Researcher: A lysine near the end of a target helix stands out at this site, with binder residues gathered around it. The target is an unannotated protein from Agrococcus sp. SL85, possibly a single domain of it.

Its sequence is: MDALINAAPESVVAKPIGTLPALTQDLSLVVSLDVPALELMNTVREGCGELLEDISLTDDYRGSNIAENSKSLTFALRFRAMDRTLTQVEASEARDKAVALASKRFKAEIRA

The starting minibinder, 88 residues long, is: SISLRELGEMVIRAVRNGVSKRDYRRLRRELRRLVRRRGRSVMEELYRYLKRRGVPVDYDRKYDIIFLRDYRGNRFALFVDEDDEDDQ

Backbone model:
Amino acid sequence: MDALINAAPESVVAKPIGTLPALTQDLSLVVSLDVPALELMNTVREGCGELLEDISLTDDYRGSNIAENSKSLTFALRFRAMDRTLTQVEASEARDKAVALASKRFKAEIRA
Amino acid sequence: SISLRELGEMVIRAVRNGVSKRDYRRLRRELRRLVRRRGRSVMEELYRYLKRRGVPVDYDRKYDIIFLRDYRGNRFALFVDEDDEDDQ
Repeated sequence: MDALINAAPESVVAKPIGTLPALTQDLSLVVSLDVPALELMNTVREGCGELLEDISLTDDYRGSNIAENSKSLTFALRFRAMDRTLTQVEASEARDKAVALASKRFKAEIRA
Repeated sequence: SISLRELGEMVIRAVRNGVSKRDYRRLRRELRRLVRRRGRSVMEELYRYLKRRGVPVDYDRKYDIIFLRDYRGNRFALFVDEDDEDDQ
């Protein structure tokens, strides 16, 4: 897992930008209309932890096919590690932590 | 209401057989009831019970969430909603 990063002084070794792939996932959470999107986004960011490179809100749906007085907020999540290629399992575990925290704080539900 | 041991055995069966949505809802309900009766120490006690039984389990004490996975690798989490945490 660990690269041979101590083979030379850190100042003479540059890591290539953009050579490590990111894992991108969408996450749709159903919450009460009362839950501010920013608070939910901050909770998702907090739960994902260090592997989350970026999060953005891509949809705020309030139509049919969801519970009354609820909205579906969709986030685009981008995961990346500096020193290795992430496995799908690692990204999914980070996402699951975010879902659990959102569920605990806001009773958020992932689309079943 | 079920005991801590009974709840722990329910978790073990879900891990071994694969957690269904119905089983998950029952686990969450029974955990909530037990915490209301005996307090927040139930979370640590459940974690220690599962750990002793060899169940792959992680306990995030900062957020008071137990993380598990079933035999197929599907992850699930046990916790008490924030509203129920403040009913003291």

Modeller: That lysine is the target's Lys104. Every structure and shift in binding discussed here is a computational prediction, not an observation.

Researcher: The binder's loop residue Phe79 rests against target Ala100, Ser103 and Lys104. What happens to binding with F79V?

Modeller: It is predicted to stay level, so the starting design remains the current lead. Valine touches the same residues, suggesting that a smaller hydrophobic group suffices. Elsewhere, binder Arg28 and Asp60 gain polar contacts, while Ile65 and Arg75 lose some packing.

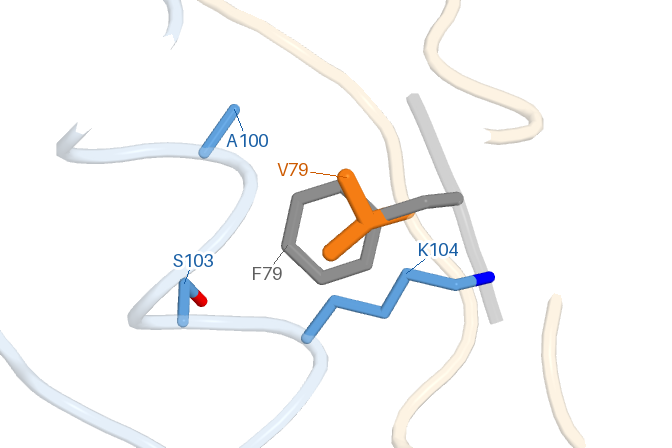
F79V beside target Ala100, Ser103 and Lys104, with the old side chain gray, the new one orange and target residues blue. In every panel, a dashed line is a polar contact in that particular model; the discussion ignores those that don't recur across predictions.

Researcher: Binder Tyr63, in a loop, hydrogen-bonds to target Glu46, touches Leu101 and bonds through its backbone to Lys104. How does Y63H compare with the current lead?

Modeller: It is predicted to outperform the lead and is carried forward. Histidine keeps those contacts, and binder Asp83 gains packing against target Lys107. The smaller ring may fit more comfortably, though the contacts hardly explain the gain.

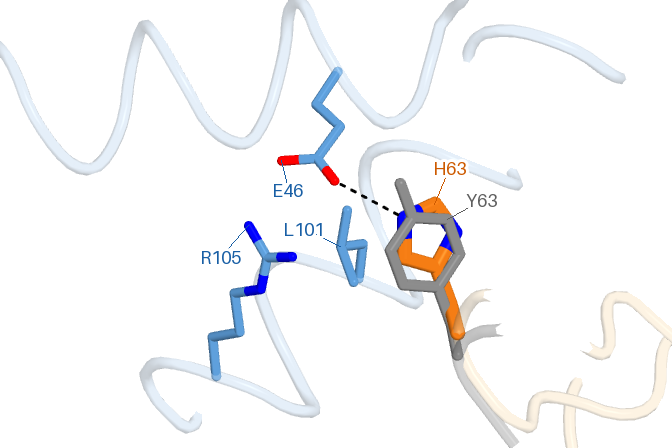
Y63H with target Glu46, Leu101 and Arg105.

Researcher: Binder loop residue Ser20 has no stable target contact, while His63 meets target Glu46, Leu101 and Lys104. How do you rate S20T+H63Y?

Modeller: Harmful, by prediction, so neither change stays. Thr20 makes no lasting contact, Tyr63 keeps histidine's partners, and binder Ile65 loses target Leu101. The previous step points to tyrosine as the likely cause.

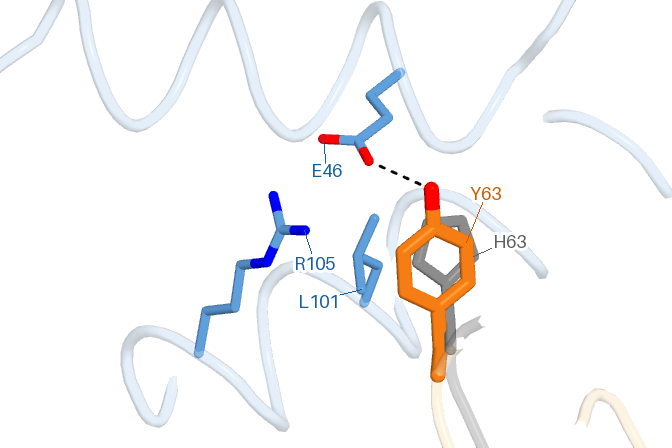
H63Y with target Glu46, Leu101 and Arg105.

Researcher: Binder Glu82, in a loop, lies against target Lys104 and Arg105, sharing a backbone-to-backbone hydrogen bond with the lysine. Does E82S improve complementarity?

Modeller: No, computed binding is about unchanged, and glutamate stays. Serine keeps the backbone bond and adds a hydrogen bond to the lysine's backbone. That may offset the packing lost here and at binder Phe79 and Asp83.

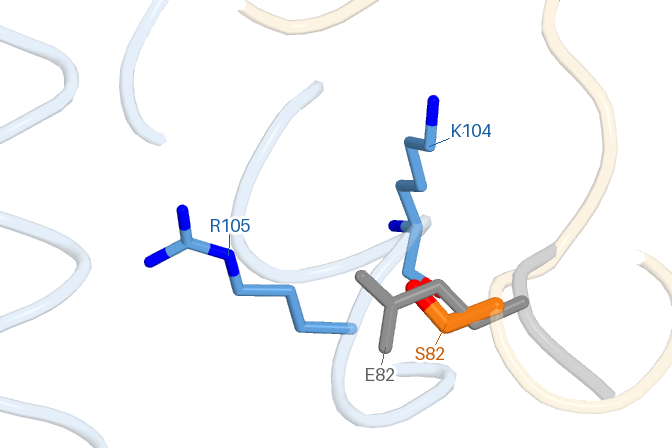
E82S with target Lys104 and Arg105.

Researcher: E82D shortens that same glutamate beside target Lys104 and Arg105. Is this variant worse than the current lead?

Modeller: No, it is predicted to be better, and it becomes the lead. Aspartate retains the backbone bond and packing, and adds a salt bridge to Lys104. The shorter side chain probably places its carboxylate better for meeting the lysine's positive charge.

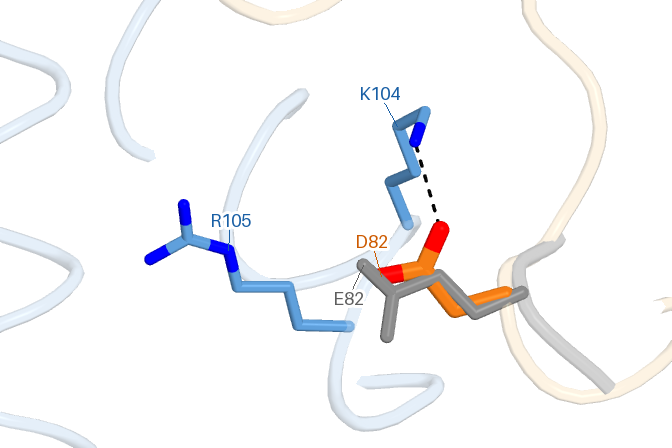
E82D with target Lys104 and Arg105.

Researcher: Arg75, on the binder's third strand, contacts target Ser92 and Glu93 and forms a salt bridge with Asp96. Would R75N strengthen the grip?

Modeller: No, the predicted grip is far weaker. The binder adopts a different pose, with Asn75 against target Leu33 through Pro36, Arg62 and Lys71. Short, neutral asparagine presumably cannot replace arginine at the acidic patch, and new contacts elsewhere need not mean better binding.

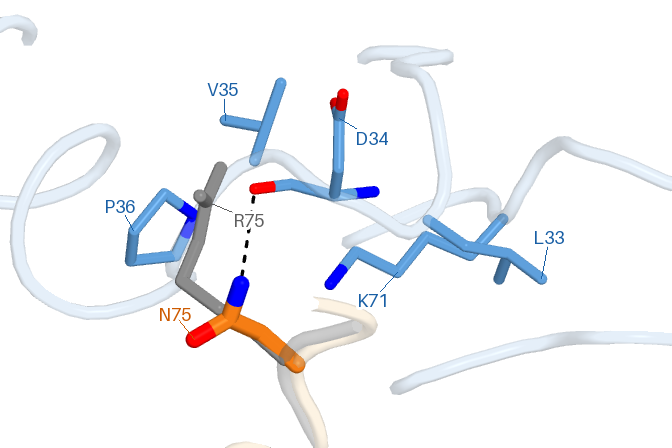
R75N, with the old binder laid onto the new pose, near target Leu33, Asp34, Val35, Pro36 and Lys71.

Researcher: Binder Phe79 still covers target Ala100, Ser103 and Lys104. What happens with F79W?

Modeller: Binding is expected to deteriorate sharply. Tryptophan touches Ser103 and Lys104 but loses Ala100, and binder Asp82 loses its backbone bond and packing. The larger ring seems to fit poorly and disturb the neighbouring stretch of loop.

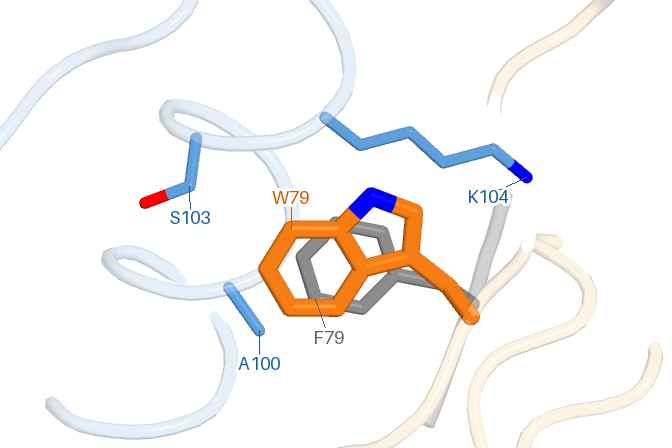
F79W with target Ala100, Ser103 and Lys104.

Researcher: Ile65, on the binder's second strand, sits against target Ala100, Leu101 and Lys104, while binder Arg75 pairs with target Asp96. How does I65V+R75V compare with the current lead?

Modeller: It is predicted to underperform by a wide margin. Val65 only grazes Ala100 and Lys104, and Val75 scarcely reaches Asp96. Both look too short, and a positive charge is gone, but this step cannot divide the blame.

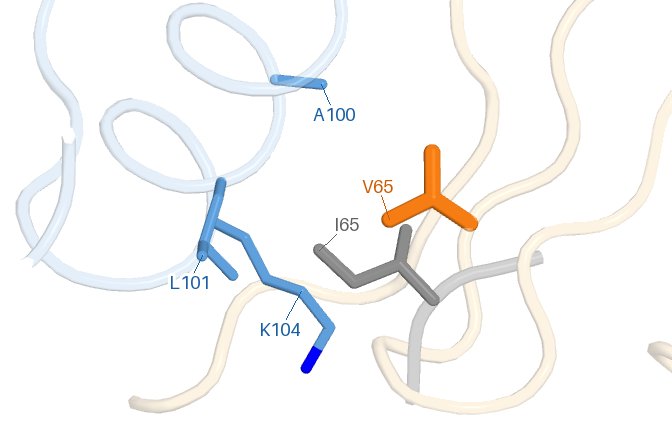
I65V with target Ala100, Leu101 and Lys104.

Researcher: Binder His63 hydrogen-bonds to target Glu46 and nestles against both it and Leu101. How do you rate H63Q?

Modeller: Very harmful, according to the prediction. Glutamine hydrogen-bonds to target Glu46 and Arg105 and still touches Leu101, but its packing against Glu46 disappears, as does binder Asp82's against Arg105. A compact ring may supply a fit that extra hydrogen bonding cannot replace.

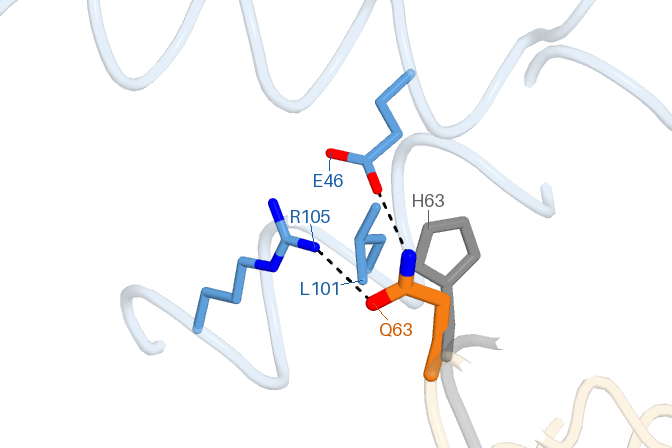
H63Q with target Glu46, Leu101 and Arg105.

Researcher: In the binder's C-terminal loop, Asp81 just brushes target Ser103, Lys104 and Lys107, and Glu85 now has no consistent partner. Does D81L+E85L improve complementarity?

Modeller: Yes, modelled binding improves, and both changes join the current lead. Leu81 settles against Lys104 and Lys107, while Leu85 skims Lys104. Lysine has a long hydrocarbon stem that leucine can cover, which may help here, although neither change is tested alone.

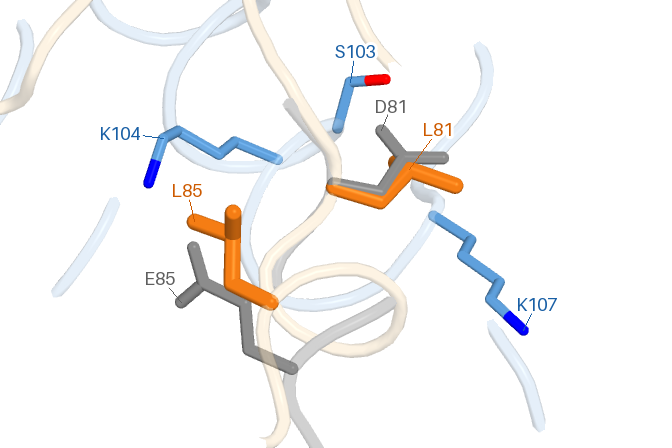
D81L+E85L with target Ser103, Lys104 and Lys107.

Researcher: Arg69, on the binder's second strand, forms a salt bridge with target Glu93. Is the R69I variant worse than the current lead?

Modeller: Yes, it is predicted to be far worse, and the binder cannot be placed reliably on the target. A branched hydrophobic group probably suits this acidic neighbourhood much less than a long, positive side chain.

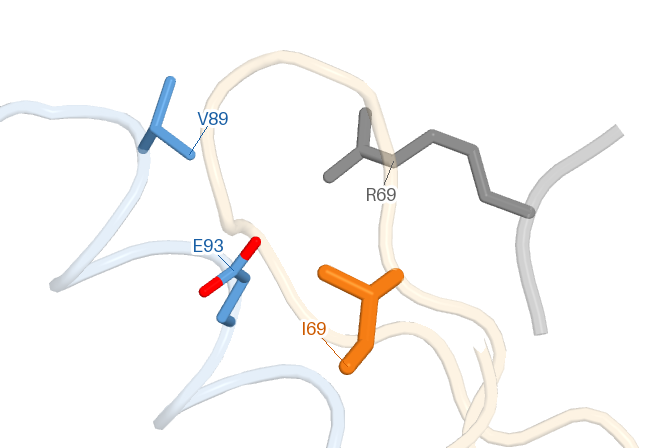
R69I, laid onto the earlier design's pose, near target Val89 and Glu93.

Researcher: Binder Arg75 still reaches target Ser92, Glu93 and Asp96. Would R75Q strengthen the grip?

Modeller: No, it weakens the predicted grip. Glutamine makes only glancing contact with Glu93 and Asp96, and the salt bridge is lost. Together with the asparagine and valine variants, this suggests that the position needs arginine's reach and charge.

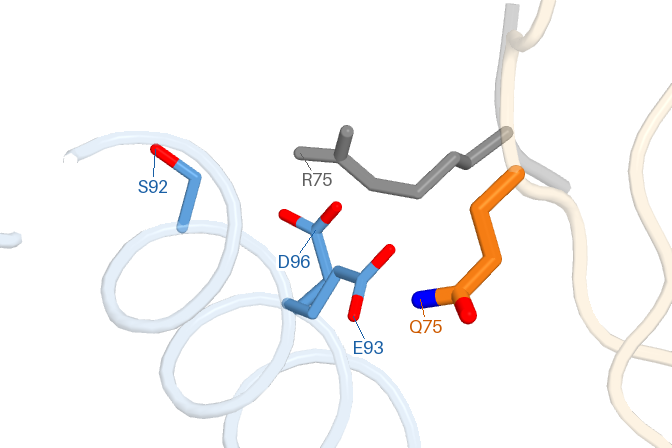
R75Q with target Ser92, Glu93 and Asp96.

Researcher: Binder Asp82 has its backbone bond and salt bridge to target Lys104, and also touches Arg105. What happens with D82V?

Modeller: Computed binding deteriorates greatly. Valine preserves the backbone bond and packing, and binder His63 gains a backbone bond to Lys104, but the salt bridge goes. Since serine matches glutamate here, the position seems to favor a polar group, with aspartate the best placed.

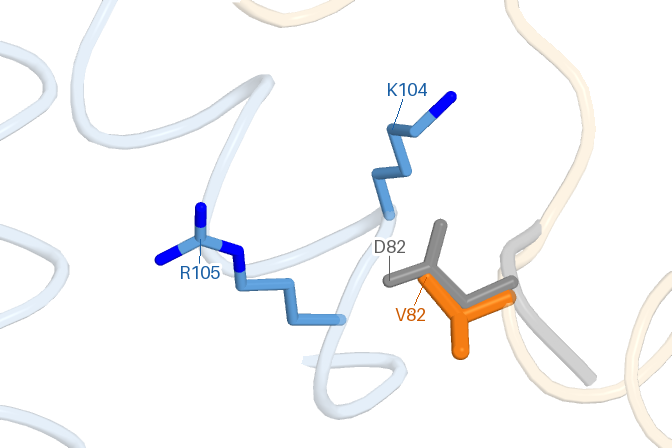
D82V with target Lys104 and Arg105.

Researcher: Return to binder Arg69 and its salt bridge with target Glu93. How does R69K compare with the current lead?

Modeller: It is expected to match the lead, which keeps arginine. Lysine makes no persistent target contact, so that particular bridge appears dispensable. Given the isoleucine result, what matters may be positive charge nearby, or simply a flexible, water-friendly side chain.

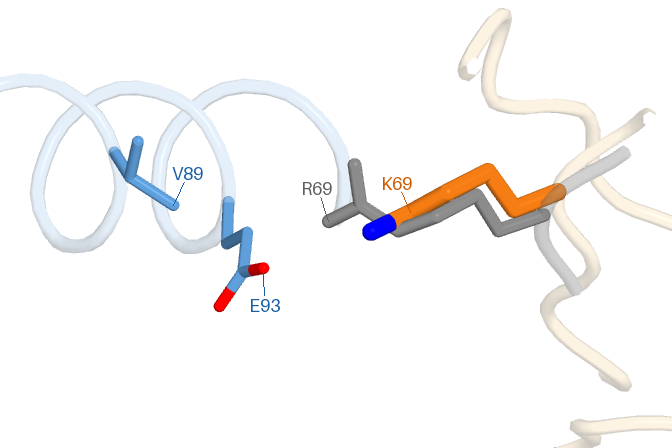
R69K near target Val89 and Glu93.

Researcher: How do you rate F79Q, replacing the binder's ring over target Ala100, Ser103 and Lys104?

Modeller: Severely harmful in the prediction, with no dependable bound arrangement from which to read contacts. Valine is tolerated here, so the likely problem is placing a polar amide over the alanine's methyl group and the lysine's stem.

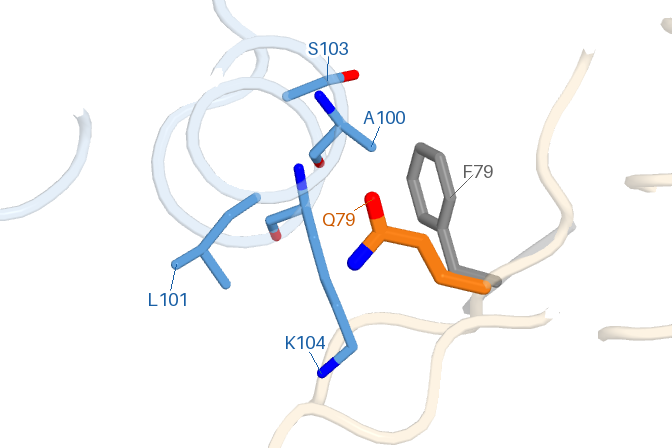
F79Q, laid onto the earlier design's pose, with target Ala100, Leu101, Ser103 and Lys104.

Researcher: Binder Ile65 contacts target Ala100, Leu101 and Lys104, and binder Leu81 lies along target Lys104 and Lys107. Does I65M+L81K improve complementarity?

Modeller: No, predicted binding worsens substantially. Methionine keeps isoleucine's partners, while Lys81 hardly meets Ser103, Lys104 or Lys107. Repulsion among the lysines is plausible, but so is a cost from methionine's flexibility, and the two cannot be separated here.

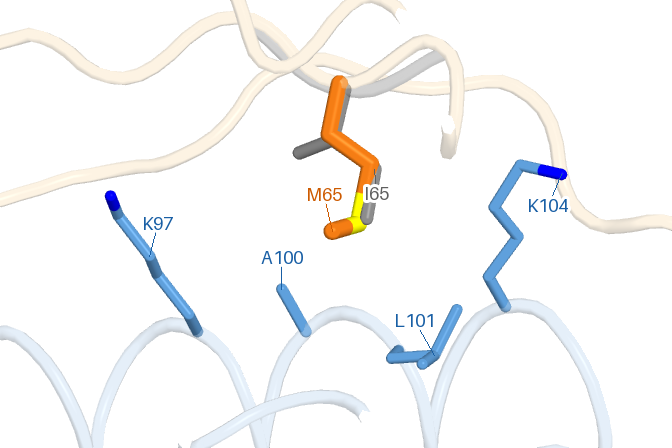
I65M with target Lys97, Ala100, Leu101 and Lys104.

Researcher: Phe67, on the binder's second strand, leans on target Lys97 and Ala100. Is the F67L variant worse than the current lead?

Modeller: Yes, its computed binding is worse. Leucine holds Lys97 but loses Ala100, suggesting that the broader ring is needed to span both. Binder Arg75 also shifts its packing from target Glu93 to Asp96, and binder Asp83 loses packing against target Lys107.

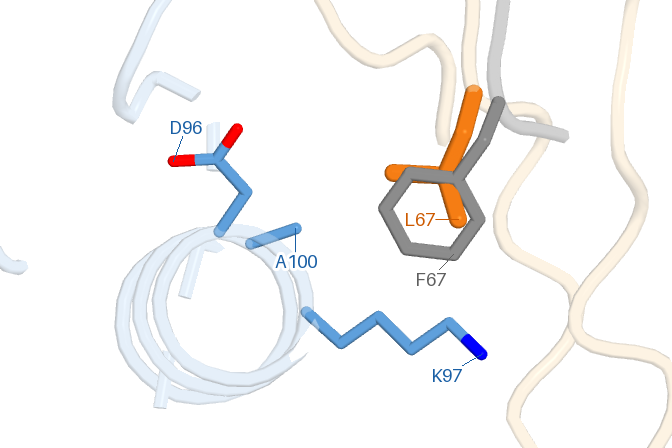
F67L with target Asp96, Lys97 and Ala100.

Researcher: The binder's Asp64, on the second strand, and Leu85, in the terminal loop, each lightly touch target Lys104. Would D64N+L85I strengthen the grip?

Modeller: No, the modelled grip weakens. Asn64 still brushes the lysine, while Ile85 has no stable contact. Losing a negative charge near Lys104 could matter, but such faint contacts do not establish which change is responsible.

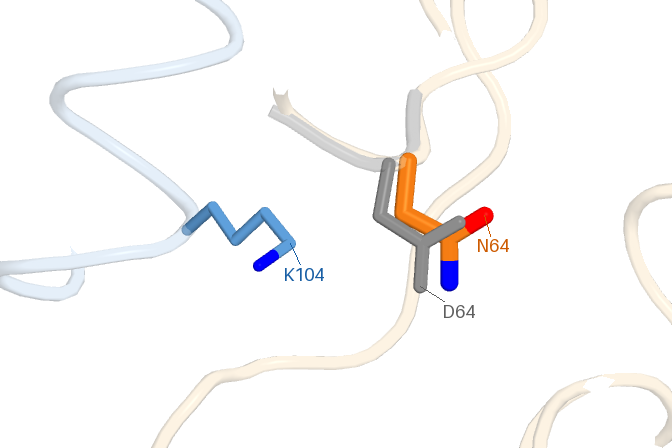
D64N with target Lys104.

Researcher: Binder Leu81 rests against target Lys104 and Lys107. What happens with L81Q?

Modeller: Binding is predicted to stay level, so leucine remains. Glutamine lies against both lysines, and binder His63 gains a backbone bond to Lys104. An uncharged side chain with enough reach may matter more here than strong hydrophobicity.

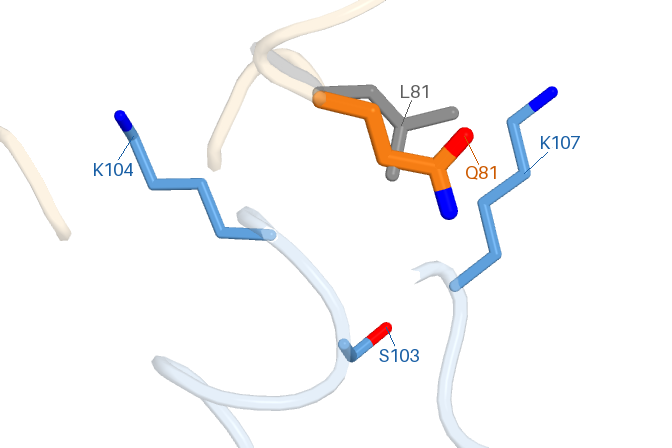
L81Q with target Ser103, Lys104 and Lys107.

Researcher: Which design comes out best overall?

Modeller: The one carrying Y63H+D81L+E82D+E85L. It is predicted to bind far better than the start, and its interface is modelled with confidence.

Its sequence is: SISLRELGEMVIRAVRNGVSKRDYRRLRRELRRLVRRRGRSVMEELYRYLKRRGVPVDYDRKHDIIFLRDYRGNRFALFVLDDDLDDQ

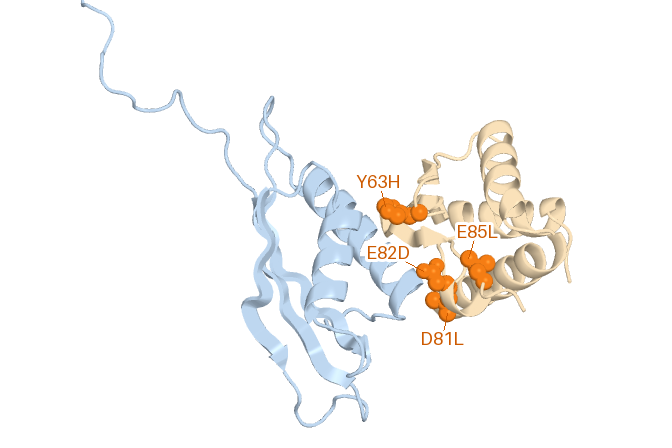
The whole final complex, with the target pale blue, the binder pale orange and side chains that differ from the start as orange spheres.

Researcher: What does this target want from a binder?

Modeller: The predictions favor a hydrophobic centre over target Ala100, Leu101 and the stems of Lys97 and Lys104. The binder supplies it with Ile65, Phe67 and either phenylalanine or valine at 79. Alongside, histidine at binder position 63 suits target Glu46 and Leu101 better than tyrosine or glutamine.

Around that centre, they favor complementary charges. Target Glu93 and Asp96 are best met by binder Arg75, with arginine or lysine at 69. At the basic end, binder Asp82 pairs with target Lys104, and binder Asp83, never varied, pairs with target Lys107. Leucine or glutamine at binder position 81 lies along those lysines.

They argue against shorter, neutral residues at binder position 75, isoleucine at 69, valine at 82, leucine at 67, and oversized or polar groups at 79. Valine or methionine at 65 and lysine at 81 also look risky, though that evidence comes only from paired changes.